# Recognition of a Bacillaceae group-specific protein by a nanobody

The target is a protein from the Bacillaceae annotated as a group-specific protein, and the chain used here may be one domain of it.

Target sequence: MKKYHFISRNPNISEYVGSMARWIQDNSDYSYDQVLELFTLRREQIENLFEPYPETIFHDDPAKWAELLATNWGIIQEKELEFA

Its site has two parts: a helical face bearing Gln45, Asn48, Leu49, Lys64, Trp65, Glu67, Leu68, Leu69, Thr71 and Asn72, and a C-terminal tail running from Glu78 to Ala84. The binder is a nanobody with three variable loops, CDR1 to CDR3, numbered sequentially rather than by an antibody scheme.

Starting nanobody: QVQLQESGGGLVQAGGSLRLSCAASGHTFIFYIVGWFRQAPGKEREFVGAIIWNSGRTSYADSVKDRFTISRDNAKNTVYLEMNNLKPEDTAVYYCAASNDVDARVGNPDGYDYWGQGTQVTVSS

Folding the sequences together gives this model.
Amino acid sequence: MKKYHFISRNPNISEYVGSMARWIQDNSDYSYDQVLELFTLRREQIENLFEPYPETIFHDDPAKWAELLATNWGIIQEKELEFA
Amino acid sequence: QVQLQESGGGLVQAGGSLRLSCAASGHTFIFYIVGWFRQAPGKEREFVGAIIWNSGRTSYADSVKDRFTISRDNAKNTVYLEMNNLKPEDTAVYYCAASNDVDARVGNPDGYDYWGQGTQVTVSS
Repeated sequence: MKKYHFISRNPNISEYVGSMARWIQDNSDYSYDQVLELFTLRREQIENLFEPYPETIFHDDPAKWAELLATNWGIIQEKELEFA
Repeated sequence: QVQLQESGGGLVQAGGSLRLSCAASGHTFIFYIVGWFRQAPGKEREFVGAIIWNSGRTSYADSVKDRFTISRDNAKNTVYLEMNNLKPEDTAVYYCAASNDVDARVGNPDGYDYWGQGTQVTVSS
């Protein structure tokens, strides 16, 4: 059963979200399919990245948002706070 | 669009206490760090403290350590700065700021993308 097509009918958004999922796969113990299941569970947060206009987010590297979400979800370790 | 609004500032005597609030409103957004900064007249904006939104871990400038406490209320999208044992040198406009960058250095204002308008705190001697 294919799960990672659920994110969007817009192919540019689907490709961007796929790149986020690949980054998390490469930087965590999660498989690609496990990451997509998490994206489904947290769908509102994923969709909010592309509001009000997806064009704004497309200029950011998908890795930026993937790292932020994975850190907040506890999938990867929170970095030490640095002052300087 | 995310908007931050500080409240709770005012005039207080030395040794007194105040609690500032920083409420986030607008379109839902993901924060990583919320920081407090302050600026006294004729001085540069200075770091006060920060909280990591998800974990609740905090960090403070040495000048306010043990007197100020940062906390959050996720249900209200609000961060608090509780200031105790206030001193005249704490007089400043206090700003809250937020970042969605996991690599931001908490003490560097340039790492924060969203800023409130500020609230005045005046501590009389």

All structures and binding effects described here are computed, and none has been measured. Each mutant is made from the running best and compared with it, beginning with the starting nanobody, which has no reliably modelled placement on the target.

## The nanobody's loops and the target's tail

R57Y+V102N, in CDR2 and CDR3, is predicted to bind worse. It trades a positive charge for an aromatic ring and a small hydrophobic group for an amide. Neither design docks convincingly, so contacts cannot explain the difference, and the start remains the running best.

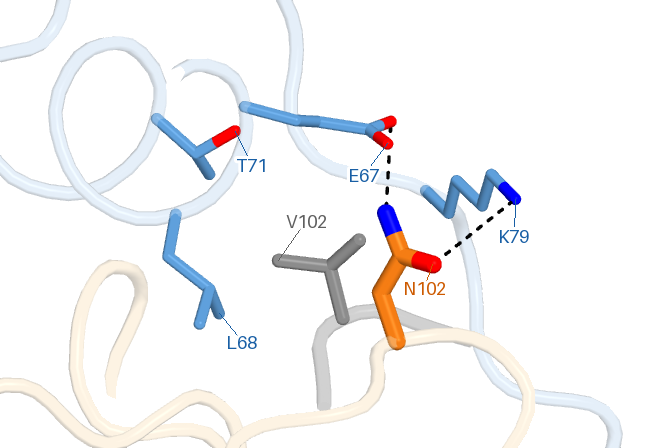
V102N is shown near target residues Glu67, Leu68, Thr71 and Lys79, with the old side chain gray, the new one orange and the target blue. Dashes in these pictures mark polar contacts in a single prediction; the text goes by what most predictions agree on, which may be fewer bonds.

F31L+I52R+N108R, with a mutation in each loop, is predicted to bind far better and becomes the running best. A defined complex now appears. Arg52 in CDR2 forms a salt bridge with the target's Glu78, lies against Glu78 and Leu81, and hydrogen-bonds to the Lys79 backbone. The backbone of Leu31 bonds to the target's Asn72, while Arg108 finds no lasting partner. Arginine suits an acidic tail, but the gain belongs to the three mutations together.

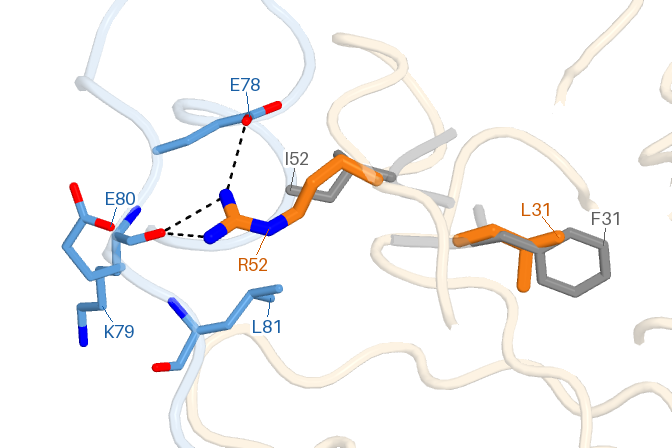
I52R and F31L are shown with target residues Glu78, Lys79, Glu80 and Leu81.

For R52G+D103F, predicted binding is far worse. Glycine removes the side chain that pairs with the target's Glu78. In CDR3, phenylalanine replaces an aspartate that bridges to the target's Lys79 but sits near the like-charged Glu67. The complex is no longer well defined, and either change could be responsible.

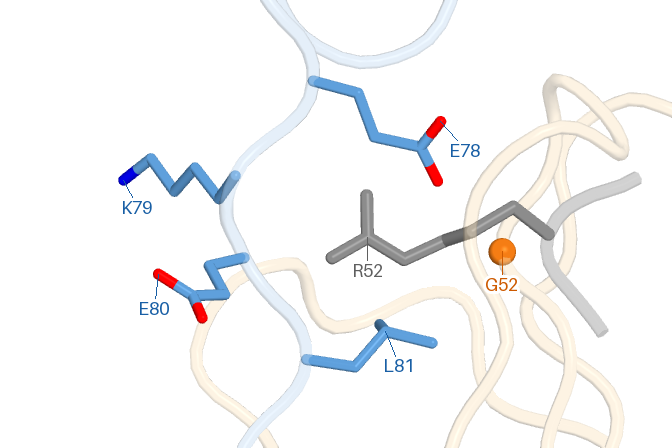
R52G is shown beside target residues Glu78, Lys79, Glu80 and Leu81.

D103E+R108L is predicted to bind about as well as the running best and is not kept. Glu103 retains both the attraction to the target's Lys79 and the unfavorable closeness to Glu67. Leu108 gains contact with the target's Ala84. Meanwhile Arg52 exchanges its contacts with Lys79 and Leu81 for a hydrogen bond to Asn72, and the nanobody's Ser55 loses its backbone bond to Glu78. These shifts may roughly cancel.

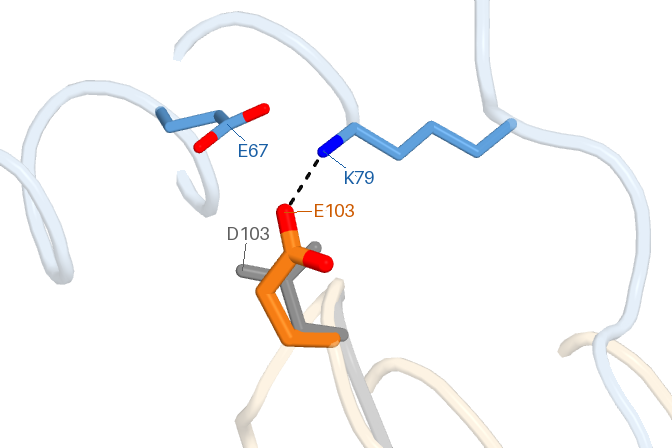
D103E is shown with target residues Glu67 and Lys79.

R52D alone is predicted to bind far worse, and the nanobody loses its clear placement. A short acid replaces the long base that reaches the target's Glu78, plausibly turning attraction into repulsion.

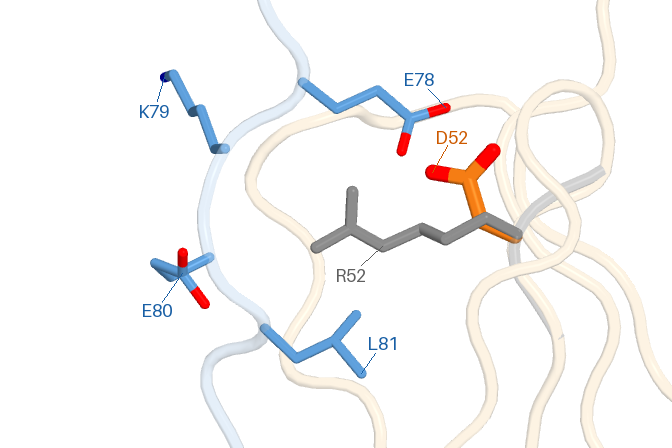
R52D, laid onto the earlier design's pose, is shown with target residues Glu78, Lys79, Glu80 and Leu81.

## The helical face and the adjoining tail

With F29L+R57M, the prediction is for far worse binding. Phe29 in CDR1 rests on the target's Gln45, Asn48, Leu49 and Leu69, and its backbone bonds to Asn72. Leucine keeps only the Gln45 contact. Met57 touches the target's Leu81 but gives up arginine's salt bridge to Glu80, and the Ser55 bond to Glu78 also goes. Both parts of the site lose contacts, so the cost cannot be apportioned.

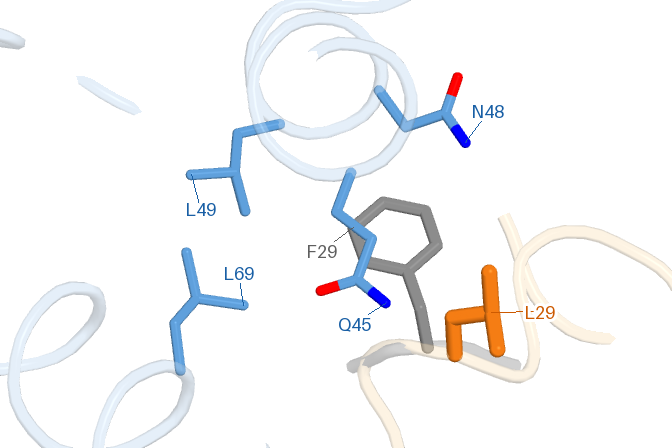
F29L is shown against target residues Gln45, Asn48, Leu49 and Leu69.

I30F+V102L+R108N is also predicted to bind far worse. In the running best, Ile30 leans on the target's Trp65, and Val102 nestles among Glu67, Leu68 and Lys79. Both replacements are larger and may crowd these spots, while position 108 has no persistent contact to lose. The mutant has no dependable pose in which to check this.

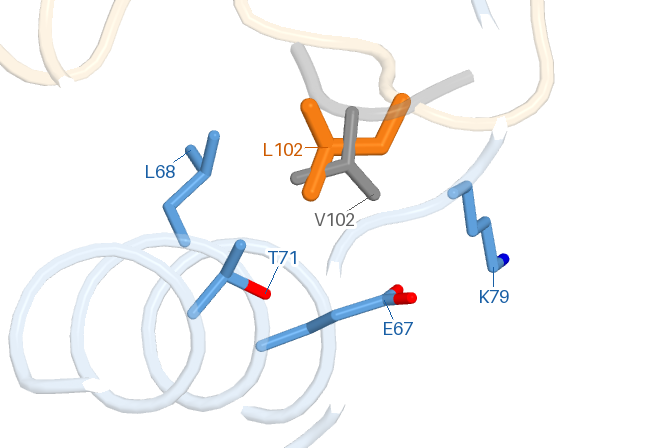
V102L is shown among target residues Glu67, Leu68, Thr71 and Lys79.

Pairing F29L+R52L gives far worse predicted binding. Leu52 still lies against the target's Glu78 and Leu81, but offers neither a salt bridge nor a side-chain hydrogen bond. Leu29 makes no sustained contact. The nanobody's Tyr32, Ser55 and Arg105 also lose their polar links to the tail, suggesting that the whole interface loosens.

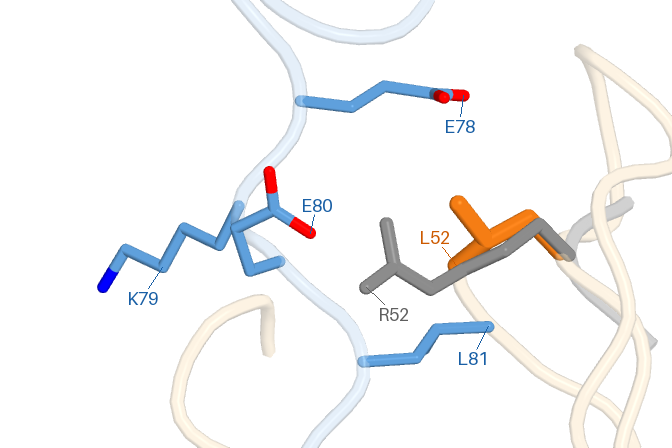
R52L is shown with target residues Glu78, Lys79, Glu80 and Leu81.

Y32F+G107R is predicted to bind far worse, with no credible docking. Tyr32 in CDR1 joins the two parts of the site, covering the target's Leu68 and Thr71 while bonding to the Lys79 backbone. Phenylalanine lacks the hydroxyl for that bond. Gly107 in CDR3 only grazes the target's Glu82 and Phe83, yet an arginine there may be too bulky or may alter the loop's shape.

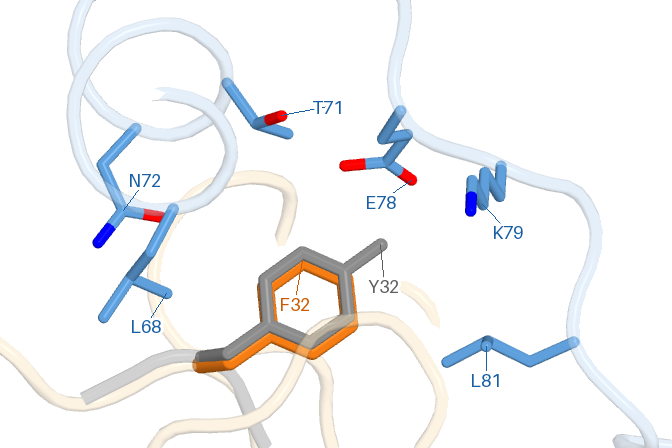
Y32F is shown with target residues Leu68, Thr71, Asn72, Glu78, Lys79 and Leu81.

Far worse binding is likewise predicted for Y32R+R105H, which also lacks a settled pose. Arg32 puts a flexible, charged chain where a ring meets the target's Leu68. Histidine, short and mostly neutral, replaces an arginine that stretches along the target's Glu82, Phe83 and Ala84, pairing with Glu82 and bonding to the Ala84 backbone. Neither effect is tested separately.

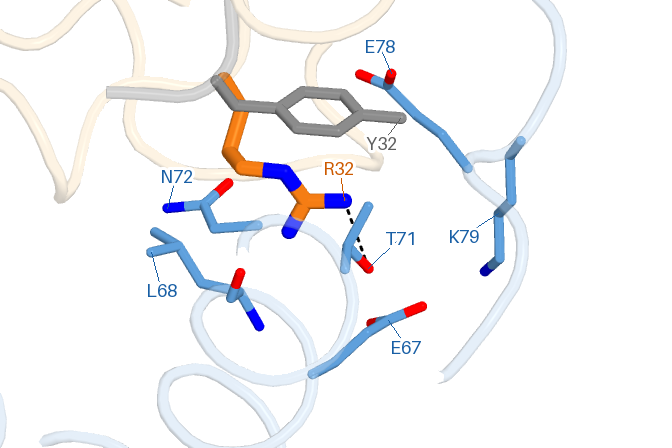
Y32R is shown with target residues Glu67, Leu68, Thr71, Asn72, Glu78 and Lys79.

## The charged residues where helix meets tail

R52G by itself is predicted to bind far worse. Removing the arginine's salt bridge, packing and hydrogen bond to the tail is enough to leave the complex undefined. The earlier R52G+D103F result therefore says little about an aromatic residue at 103.

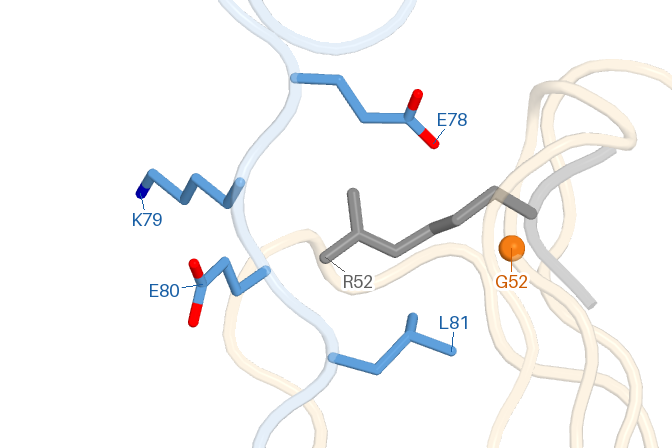
R52G is shown near target residues Glu78, Lys79, Glu80 and Leu81.

D101S+D103Y, both in CDR3, is predicted to bind better and takes over as the running best. Tyr103 gives up the salt bridge to the target's Lys79, but packs against Lys79 and Glu67 and hydrogen-bonds to Glu67. Replacing a repulsion with a bond is a plausible source of the gain, although Ser101, which like its predecessor has no regular target contact, may contribute indirectly. Arg52 and Ser55 shift just as in D103E+R108L, so their rearrangement is unlikely to explain the improvement.

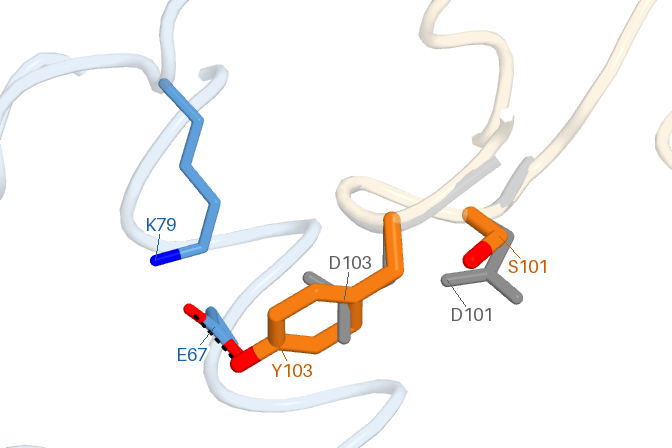
D103Y and D101S are shown with target residues Glu67 and Lys79.

N100T leaves predicted binding essentially unchanged and is not carried forward. Like asparagine, threonine bonds to the target's Lys64 and touches Trp65. It adds a backbone bond to Lys64, and the nanobody's Arg105 and Gly107 gain bonds to the tail's backbone, without evident benefit. Either small polar residue seems to serve.

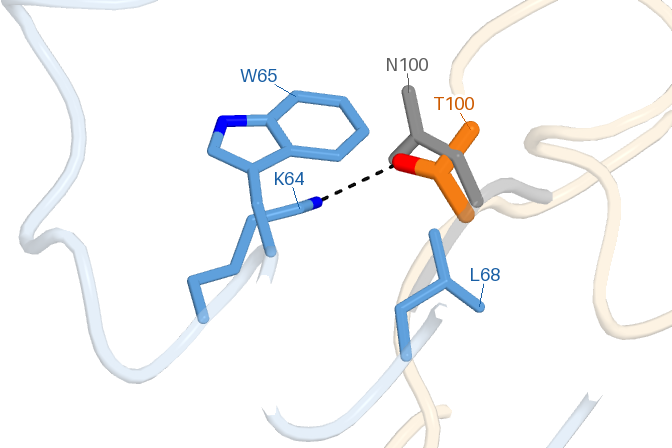
N100T is shown beside target residues Lys64, Trp65 and Leu68.

## CDR1 and CDR2 against the helices

F29L on its own is predicted to bind far worse. Leucine still reaches the target's Gln45, Leu49 and Leu69, but the Asn48 contact and the backbone bond to Asn72 disappear. Renewed packing of Tyr32 on the target's Thr71 does not compensate. The broad, flat ring probably fills this patch and seats CDR1 in a way that a smaller branched chain cannot.

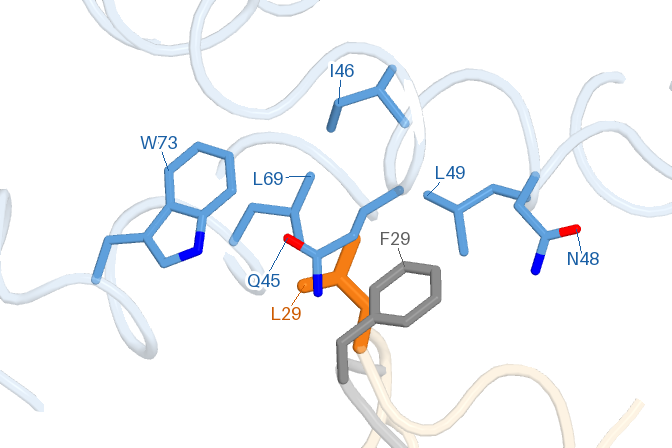
F29L is shown with target residues Gln45, Ile46, Asn48, Leu49, Leu69 and Trp73.

The triple mutant I30W+I33D+N54L is predicted to bind far worse, and its position on the target becomes uncertain. It adds bulk where Ile30 meets the target's Trp65, puts a charge where Ile33 meets Leu81, and removes the amide with which Asn54 in CDR2 bonds to the Asn72 backbone. Any of these could be costly.

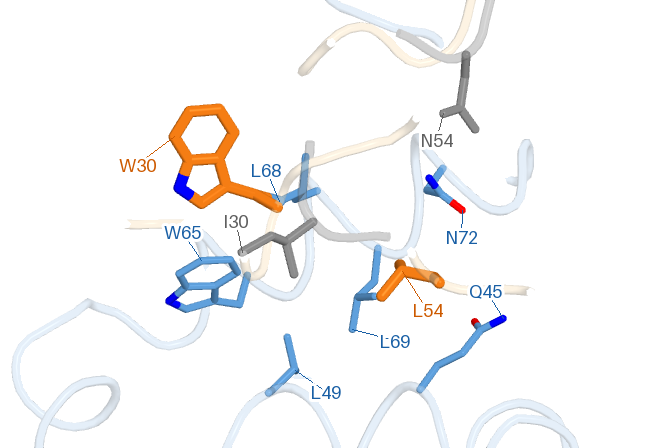
I30W and N54L are shown with target residues Gln45, Leu49, Trp65, Leu68, Leu69 and Asn72.

## The interface and its periphery

G111D in CDR3 is predicted to bind better and becomes the running best. Neither glycine nor aspartate holds a contact with the target. Elsewhere, Gly107 gains a backbone-to-backbone bond with the target's Phe83, and Ile33 leaves Leu81. The same Gly107 bond brings no benefit in N100T, so contacts do not fully explain this result. Aspartate may favor a suitable loop conformation.

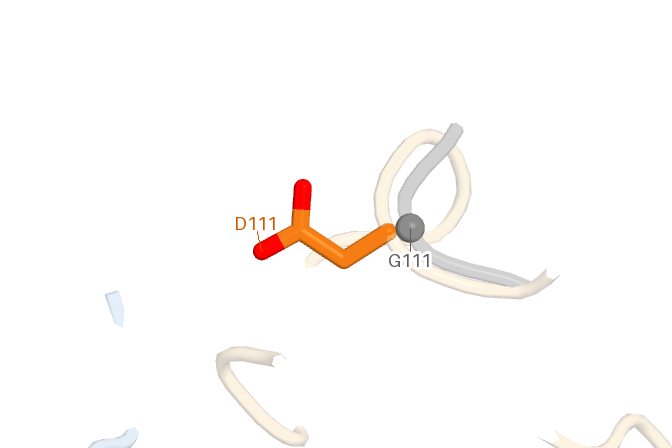
G111D is shown with no target residue close enough to be drawn.

F29P+T58P makes predicted binding far worse. Pro29 has no aromatic ring and no backbone NH, and all of Phe29's contacts vanish. Position 58 in CDR2 loses only a glancing touch on the target's Leu81. Thr28 and Ile30 find new partners on the helices, but His27, Tyr32 and Arg57 lose their polar links to the target. Either proline could distort its loop.

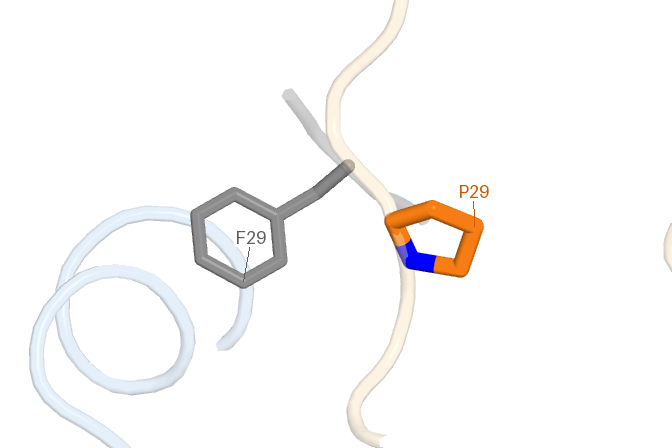
F29P is shown with the old binder laid onto the new pose and no target residue close enough to be drawn.

A104Q in CDR3 is predicted to bind worse and is set aside. Alanine merely brushes the target's Glu82, whereas glutamine packs against Lys79 and makes a backbone-to-backbone bond with Glu82. Ile33 regains the target's Leu81, but the bond between Gly107 and Phe83 is lost. The longer side chain may gain its local contacts by displacing the rest of the loop.

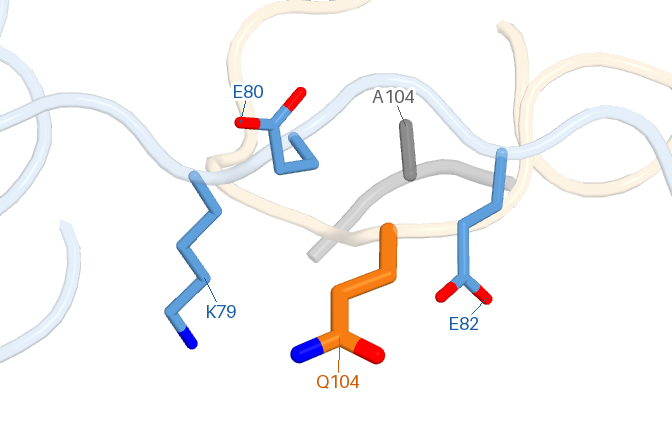
A104Q is shown with target residues Lys79, Glu80 and Glu82, with the old binder laid onto the new pose.

## The complex as a whole

The best design overall carries F31L+I52R+D101S+D103Y+N108R+G111D. It has a confidently modelled interface and is predicted to bind far better than the start.

Final nanobody: QVQLQESGGGLVQAGGSLRLSCAASGHTFILYIVGWFRQAPGKEREFVGAIRWNSGRTSYADSVKDRFTISRDNAKNTVYLEMNNLKPEDTAVYYCAASNSVYARVGRPDDYDYWGQGTQVTVSS

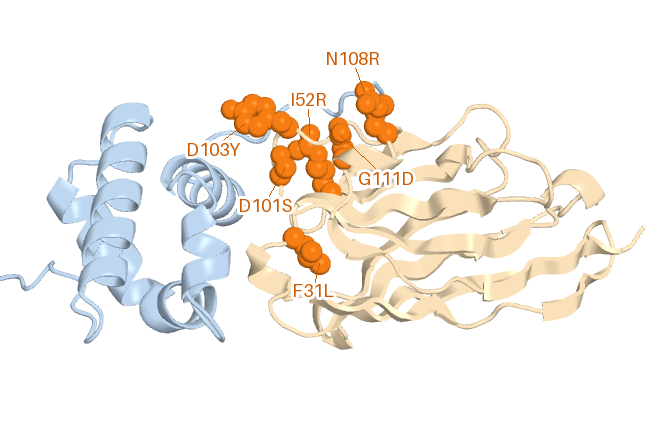
The whole final complex shows the target in pale blue, the nanobody in pale orange and the side chains that differ from the start as orange spheres.

The predictions favor a binder that holds the helical face and the tail together. Single mutations give the firmest evidence for two anchors: an aromatic Phe29 over the target's Leu49 and Leu69, and a long, positive Arg52 at Glu78, where Arg57 joins it in the final model. Between the target's Glu67 and Lys79, a neutral, hydrogen-bonding tyrosine at 103, tested together with Ser101, is preferred to an acid. Position 100 accepts asparagine or threonine, and aspartate at 111 appears to help indirectly.

Other preferences rest on contacts and combined mutations. The nanobody's Ile30 and Val102 supply compact hydrophobic groups against the helices, Tyr32 links the target's Leu68 to the Lys79 backbone, and Asn54 bonds to the Asn72 backbone. Arg105 lies along the tail, Val106 and Gly107 pair with its backbone, and Val106 and the framework's Phe47 cover the target's Phe83.

The predictions argue against shrinking Phe29, removing or reversing the charge at 52, and lengthening Ala104 to glutamine. More tentatively, they also discourage replacing Tyr32 and adding bulk at 30, 102 or 107.